Mutating a minibinder against a Pseudomonas DUF3892 protein

The target was a DUF3892 domain-containing protein from Pseudomonas.

Target sequence: MAIYSVTAARHDKDGKLIAIQGQETHGYVANTLPQVSAELRDFSVAEVLGLIEGGDKFHLVFRLSGAPVGTALIIPDGNGSLTEEQCMPGRRIADLPLF

Starting binder sequence: SNRESYIKNAIAFLEGISVKDMVKERKEVVQILNYYKENLKEEPEVAKTIQELIVLVKKAKTKKDLKRVEKQKQKLISILKKLQ

This is the structural model for those sequences.
């Protein structure tokens, strides 16, 4: 089981989510200190769905004054895409920085 | 498993933000703390300690108030770390 901190999203021309960007963590946001070994990865929506099915977890991570704000799990929406479990208002997938 | 993630995420937030920034950004900080309180409500000591921190952050005006916020923040971190 791997845990990922998701920090950016990509949408197509119609505003549909097509990819997310994140990095593996040890169950929390990993970037409060320099992490020379941490690599950002791009995941297609289909890849994320397959990894969640396999037991991996994806957390939304935002920032406030440099502090990581780890929030909701990303879960399947039941229609081939992704949504959030118990997200904060204003800190949803749609609110992530674009990449 | 979600409980463990919320504990770790709360610690990372609290360790990553200064008390000055907590007060400067108090509206956002209160929203974030309420989020963790709700998602950790099965831990009554944690929920109570978070609520006390919320009250201090909302009312903080002086340097003495900032010291009170710092003490409560560190208390919360300690309690959360014991649950890991």
């Amino acid at each position: 089981m791997a845990i990922y901190s998701v920090t950016a999203a990509r949408h197509d021309k119609d505003g549909k989510l097509i990819a997310i960007q994140g990095q593996e963590t040890h169950g929390y946001v990993a970037n409060t200190l320099p992490q020379v070994s941490a690599e950002l990865r791009d995941f297609s929506v289909a890849e994320v769905l397959g990894l969640i099915e396999g037991g991996d977890k994806f957390h939304l991570v935002f920032r406030l004054s440099g502090a990581p704000v780890g929030t909701a799990l990303i879960i399947p929406d039941g229609n081939g895409s992704l949504t959030e479990e118990q997200c904060m208002p204003g800190r949803r997938i749609a609110d992530l920085p674009l990449f | 498993s979600n409980r463990e993630s919320y504990i770790k995420n709360a610690i990372a937030f609290l360790e990553g933000i200064s008390v000055k920034d907590m007060v400067k950004e108090r509206k956002e900080v209160v929203q974030i703390l309420n989020y963790y309180k709700e998602n950790l409500k099965e831990e009554p000591e944690v929920a109570k300690t978070i609520q006390e921190l919320i009250v201090l952050v909302k009312k903080a005006k002086t340097k003495k108030d900032l010291k009170r916020v710092e003490k409560q923040k560190q208390k919360l971190i300690s309690i959360l770390k014991k649950l890991q």

All structures and binding effects described here were computed predictions, not laboratory measurements.

Trial 1. The binder's glycine 16 went to asparagine, and glutamates 25 and 28 to isoleucine. Gly16 had grazed the target, both glutamates lay against target Leu64, and Glu28 formed a salt bridge with target Arg91. The predicted outcome for target engagement was a large loss. The variant could not be placed reliably, so its contacts offered no explanation, though removing the salt bridge may have contributed.

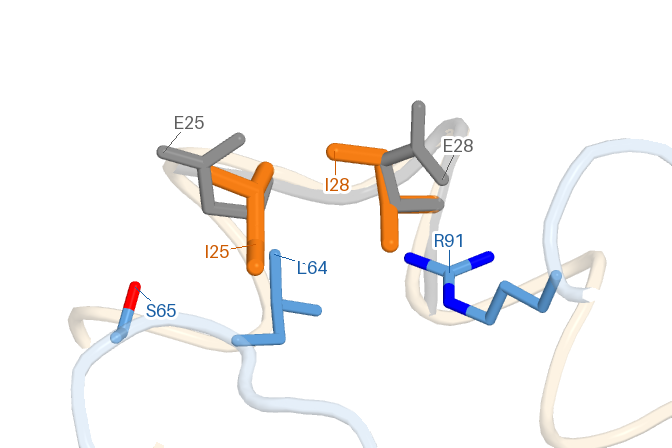
Glutamates 25 and 28 to isoleucine, overlaid on the earlier pose near target Leu64, Ser65 and Arg91, with old side chains gray, new ones orange and target residues blue. Dashes in these pictures mark polar contacts in a single prediction; the description keeps to bonds found in a majority of the models.

Trial 2. Glutamate 28 and tyrosine 35 both went to leucine. Tyr35 had rested on target Thr71 and Met88 and hydrogen-bonded to the target backbone at Ala72 and Gln86. The mutations greatly weakened predicted binding. Again no dependable pose emerged. Leucine can supply neither those hydrogen bonds nor Glu28's salt bridge, so either loss could have mattered.

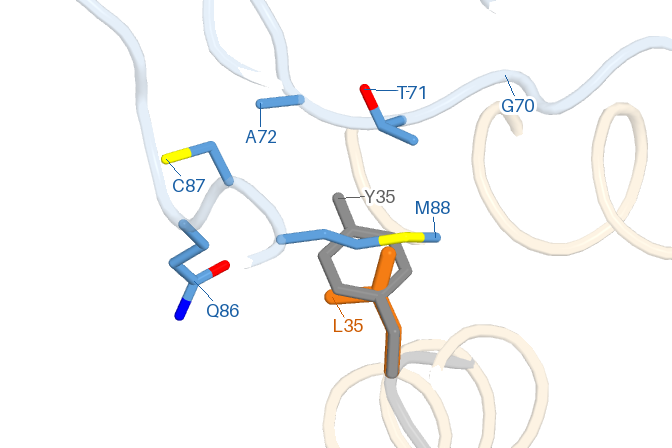
Tyrosine 35 to leucine, overlaid on the earlier pose near target Thr71, Ala72, Gln86 and Met88.

Trial 3. Tyrosine 6 went to tryptophan and asparagine 39 to glutamine. Tyr6 had hydrogen-bonded to target Gln86, which Asn39 only brushed. The variant outperformed the starting design in predicted binding and became the running best. Trp6 lay against target His59 and Thr71, while Gln39 remained marginal. The larger ring's packing was the likelier cause, although neither mutation was tried alone.

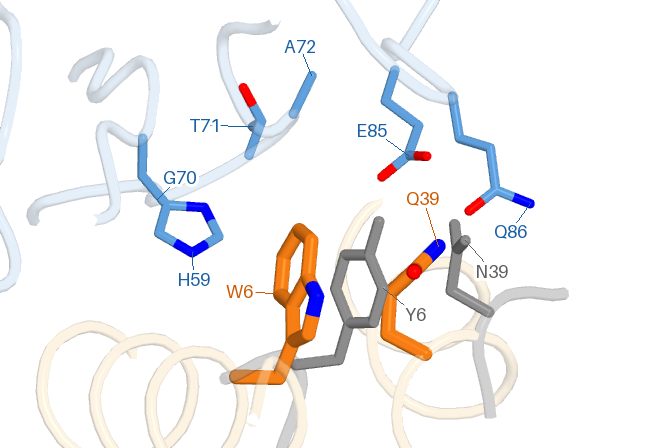
Tyrosine 6 to tryptophan and asparagine 39 to glutamine, with target His59, Thr71 and Gln86.

Trial 4. Lysine 8 went to glutamate, asparagine 9 to threonine and tyrosine 36 to alanine. Lys8 had touched target Ile3 and His26; Asn9 and Tyr36 had hydrogen-bonded to the target's His59 and Gly70 backbone, respectively. In the prediction, the variant seemed to bind far less strongly than the running best. Both bonds vanished, Glu8 made little contact and the binder shifted, suggesting that those bonds had helped position it.

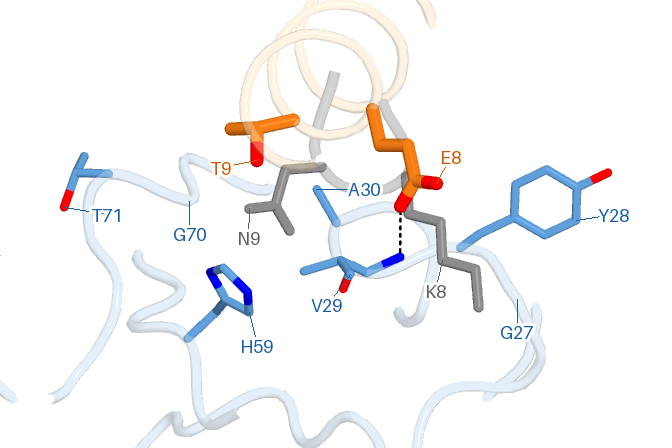
Asparagine 9 to threonine and lysine 8 to glutamate, with target Gly27, Tyr28, His59 and Gly70.

Trial 5. Lysine 8 went to leucine and glutamate 15 to lysine. Lys8 had lain against target Ile3 and His26, while Glu15 had no lasting partner. For this binder, the pair helped predicted binding and was carried forward. Leu8 lightly touched target Ile3 and Thr25, and Lys15 just reached target Val29. Such faint contacts explained little, though leucine may have suited the nonpolar Ile3 better.

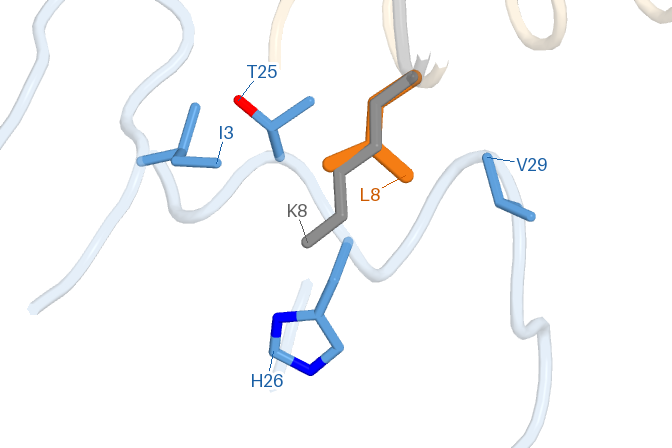
Lysine 8 to leucine, with target Ile3, Thr25, His26 and Val29.

Trial 6. Alanine 12 went to leucine and isoleucine 32 to tryptophan. Ala12 had met target Tyr28, and Ile32 target Val69 and Met88. The modelled interface was plausibly less stable afterward. Leu12 met target Pro34 and Gln35 instead, and Trp32 added target Thr71 and Arg91, but binder Tyr36 stopped packing against target Gly70. The added bulk may have disturbed the fit despite reaching more residues.

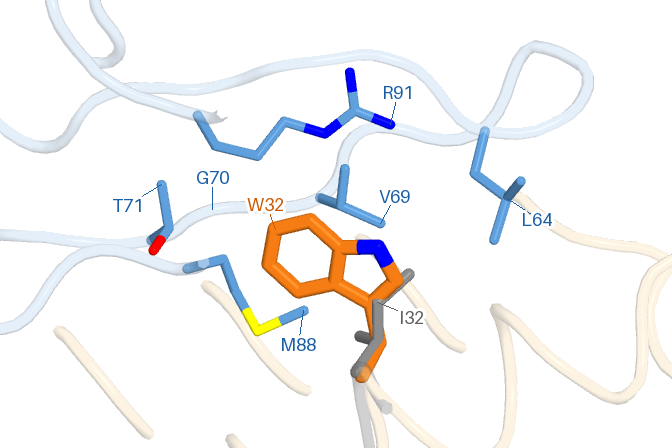
Isoleucine 32 to tryptophan, with target Val69, Thr71, Met88 and Arg91.

Trial 7. Valine 29 went to alanine, glutamine 39 to isoleucine and glutamine 72 to asparagine. The first two had skimmed target Leu64 and Gln86, respectively; the third had no consistent contact. The predicted outcome for engagement was an improvement, and all three were kept. Ile39 settled against target Gln86, while the other two gained nothing. Isoleucine probably fitted that residue's methylene groups well, though its contribution was not isolated.

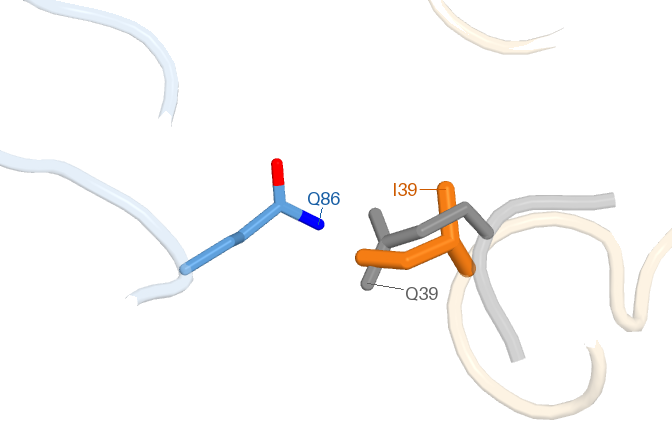
Glutamine 39 to isoleucine, with target Gln86.

Trial 8. Serine 5 went to aspartate and isoleucine 17 to leucine. Ser5 had nestled among target Ile3, Lys57 and His59, hydrogen-bonding to the histidine; Ile17 had touched target Leu64 and Ala67. The mutations sharply weakened predicted binding. Leu17 kept the same partners, while Asp5 gained a salt bridge to Lys57 but lost Ile3 and the hydrogen bond. Charge pairing apparently could not replace serine's fit.

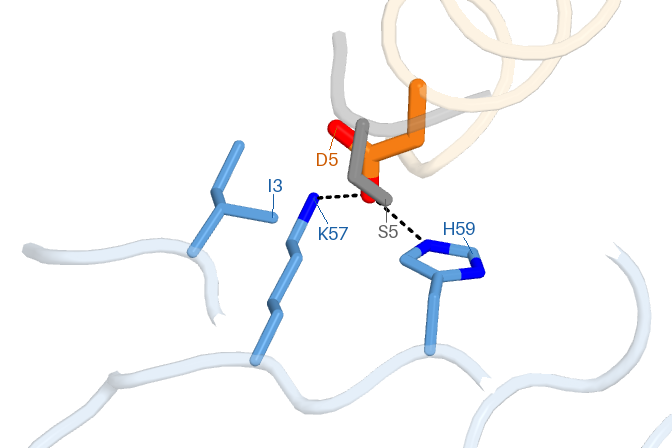
Serine 5 to aspartate, with target Ile3, Lys57 and His59.

Trial 9. Serine 5 and isoleucine 32 went to valine, and alanine 12 to leucine. Ser5 had bonded to target His59, Ala12 was now peripheral, and Ile32 had covered target Leu64, Val69 and Met88. The variant's predicted binding underperformed the running best. Val5 reached target Leu73 but lacked the hydrogen bond, Leu12 stayed peripheral, and Val32 retained only Val69. Either valine could have accounted for the decline.

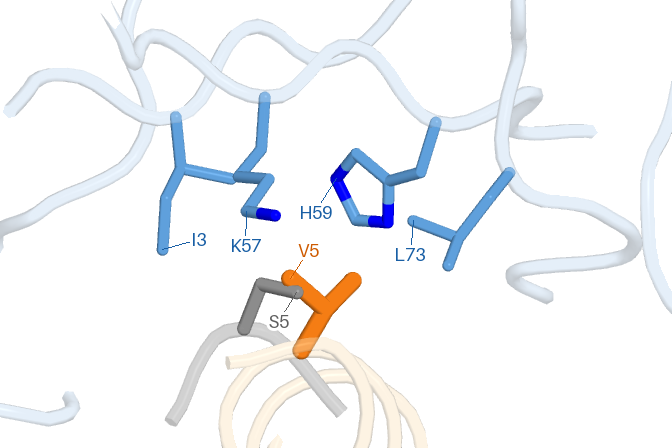
Serine 5 to valine, with target Ile3, Lys57, His59 and Leu73.

Trial 10. Leucine 8 and tyrosine 35 both went to phenylalanine. Leu8 had come to rest on target Ile3, Thr25, His26 and Val29, and Tyr35 had bonded to the target backbone. The modelled variant seemed to bind less strongly than the running best. Phe8 exchanged target Val29 for Pro34. Phe35 still covered target Thr71 and Met88 but made no hydrogen bonds, suggesting that tyrosine's hydroxyl mattered.

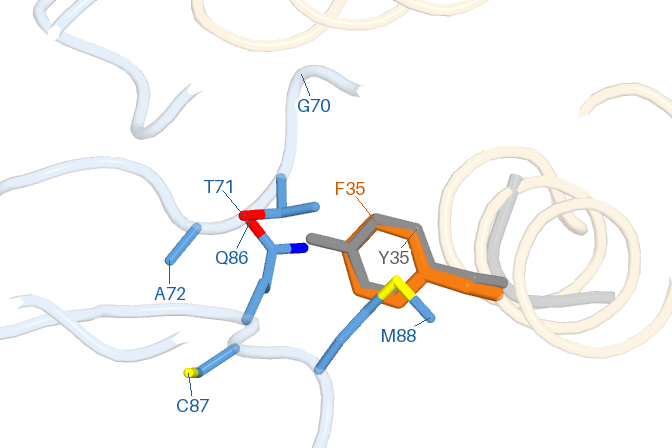
Tyrosine 35 to phenylalanine, with target Thr71, Ala72, Gln86 and Met88.

Trial 11. Serine 5 went to glutamate and leucine 8 to phenylalanine. Both old residues had touched target Ile3. For this binder, the pair severely hindered predicted binding. Glu5 formed a salt bridge with target Lys57 but lost target His59, and both new residues left Ile3 for target Tyr28. The larger side chains probably could not sit where the smaller ones had.

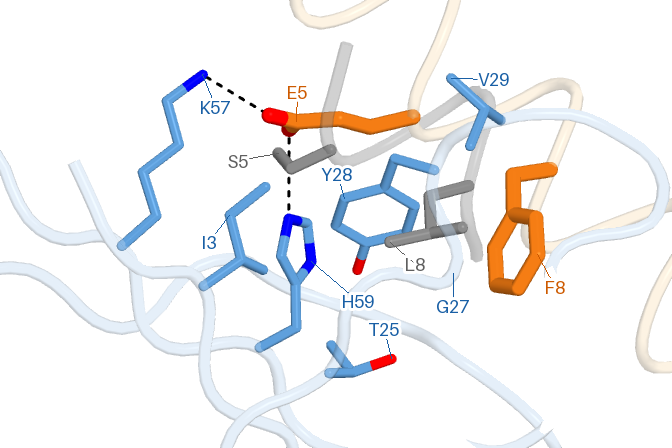
Leucine 8 to phenylalanine and serine 5 to glutamate, with target Ile3, Tyr28, Lys57 and His59.

Trial 12. Isoleucine 11 went to alanine, phenylalanine 13 to tyrosine and aspartate 21 to asparagine. Ile11 had grazed target Val29, while Phe13 lay on target Val69 and Asp21 on target Ser65. The modelled interface was plausibly as stable as before, and the mutations were not kept. Ala11 lost contact, Tyr13 added target Ala67, and Asn21 hydrogen-bonded to Ser65's backbone. These positions may have been tolerant, or gains and losses cancelled.

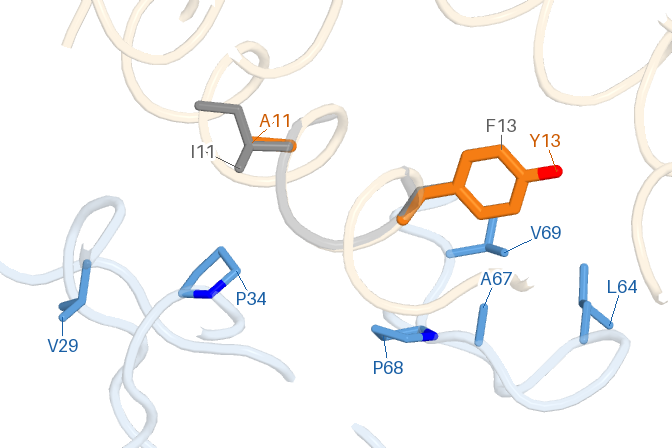
Phenylalanine 13 to tyrosine and isoleucine 11 to alanine, with target Val29, Ala67 and Val69.

Trial 13. Leucine 8 went to tyrosine, lysine 15 to glutamate and glutamine 31 to isoleucine. Leu8 had covered the patch around target Ile3, Lys15 now hydrogen-bonded to target Ala30's backbone, and Gln31 brushed target Met88. The predicted outcome for engagement was a loss. Tyr8 gave up target His26 and Val29, Glu15 disengaged, and Ile31 stayed marginal. Poorer packing and glutamate's inability to donate that bond were both possible causes.

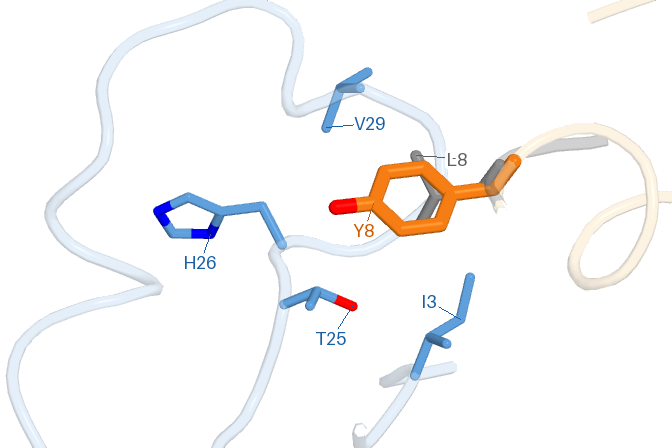
Leucine 8 to tyrosine, with target Ile3, Thr25, His26 and Val29.

Trial 14. Phenylalanine 13 and isoleucine 32 both went to valine. Each had pressed against target Val69, with Ile32 also reaching target Leu64 and Met88. The mutations greatly weakened computed binding. Val13 made only glancing contact, Val32 exchanged Leu64 for target Pro68, and the binder moved. Shrinking both side chains probably left this hydrophobic patch poorly covered.

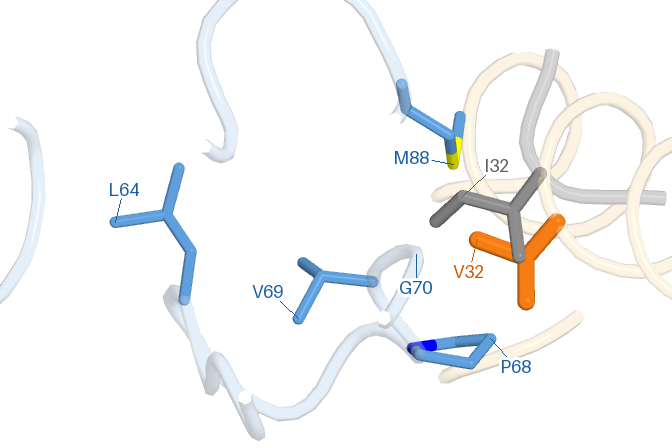
Isoleucine 32 to valine, with target Leu64, Pro68, Val69 and Met88.

Trial 15. Lysine 15 went to asparagine, glutamate 25 to leucine and isoleucine 39 to valine. Their target partners had been Ala30, Leu64 and Gln86, respectively. The variant's predicted binding fell short of the running best. Leu25 kept its partner, but Asn15 lost the backbone hydrogen bond and Val39 scarcely reached Gln86. Both side chains may have been too short.

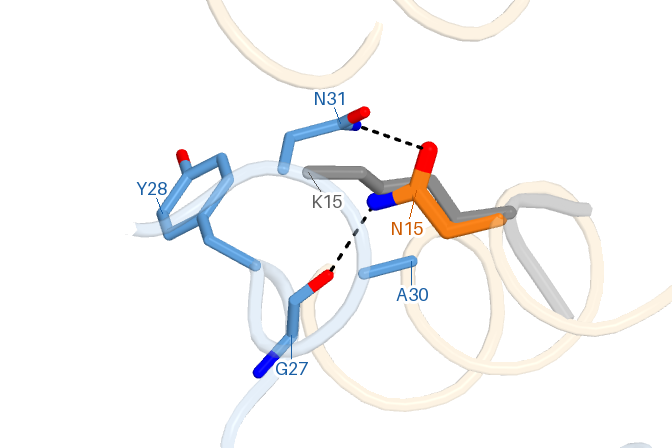
Lysine 15 to asparagine, with target Ala30 and Asn31.

Trial 16. Serine 5 went to leucine and tyrosine 35 to methionine. Ser5 had hydrogen-bonded to target His59, and Tyr35 to target Ala72 and Gln86. By prediction, the variant seemed to bind much less strongly than the running best. Leu5 touched target His59 and Leu73, and Met35 target Thr71 and Met88, but the bonds were gone. Nonpolar contact alone appeared to be a poor substitute.

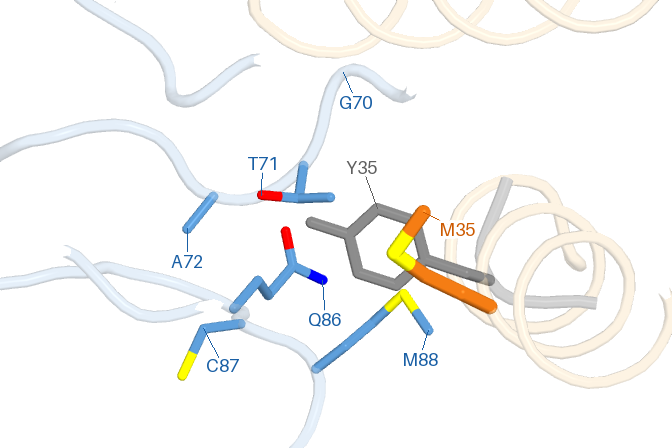
Tyrosine 35 to methionine, with target Thr71, Ala72, Gln86 and Met88.

The overall best design came from trial 7 and was predicted to bind far better than the start, with a confidently modelled interface. It differed from the start by Trp6, Leu8, Lys15, Ala29, Ile39 and Asn72.

Final binder sequence: SNRESWILNAIAFLKGISVKDMVKERKEAVQILNYYKEILKEEPEVAKTIQELIVLVKKAKTKKDLKRVEKNKQKLISILKKLQ

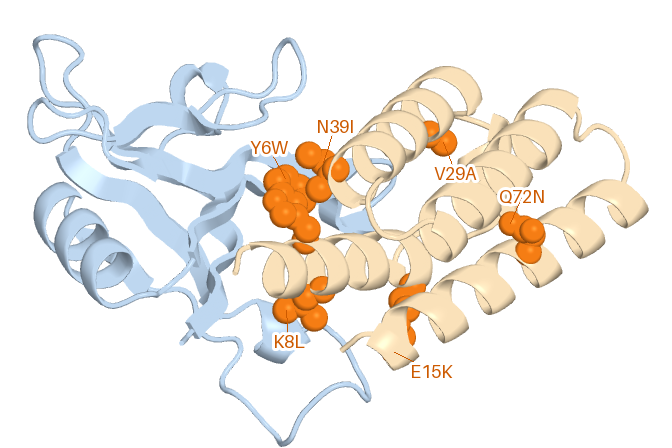
The final complex, with the target pale blue, the binder pale orange and the mutated side chains as orange spheres.

The predictions favored a binder that gripped this target mainly through its first and third helices, although mutations always came in groups, so individual roles remained inferences. On the first helix, they favored a small hydrogen-bonding serine at 5 and asparagine at 9 beside target His59, a broad tryptophan at 6, leucine at 8 against target Ile3, an aromatic ring at 13 over target Val69, and a long donor such as lysine at 15. On the third, they favored isoleucine at 32 on the target's hydrophobic patch, tyrosines at 35 and 36 bonding to its backbone, and isoleucine at 39 against its Gln86.

The predictions disfavored variants with acidic or larger nonpolar residues at 5, aromatic rings at 8, leucine at 12, nonpolar replacements for Glu28, a larger or smaller residue at 32, or either third-helix tyrosine removed. Designs that gained a salt bridge or extra packing while giving up the hydrogen bonds of Ser5 or Tyr35 were consistently predicted to bind less well.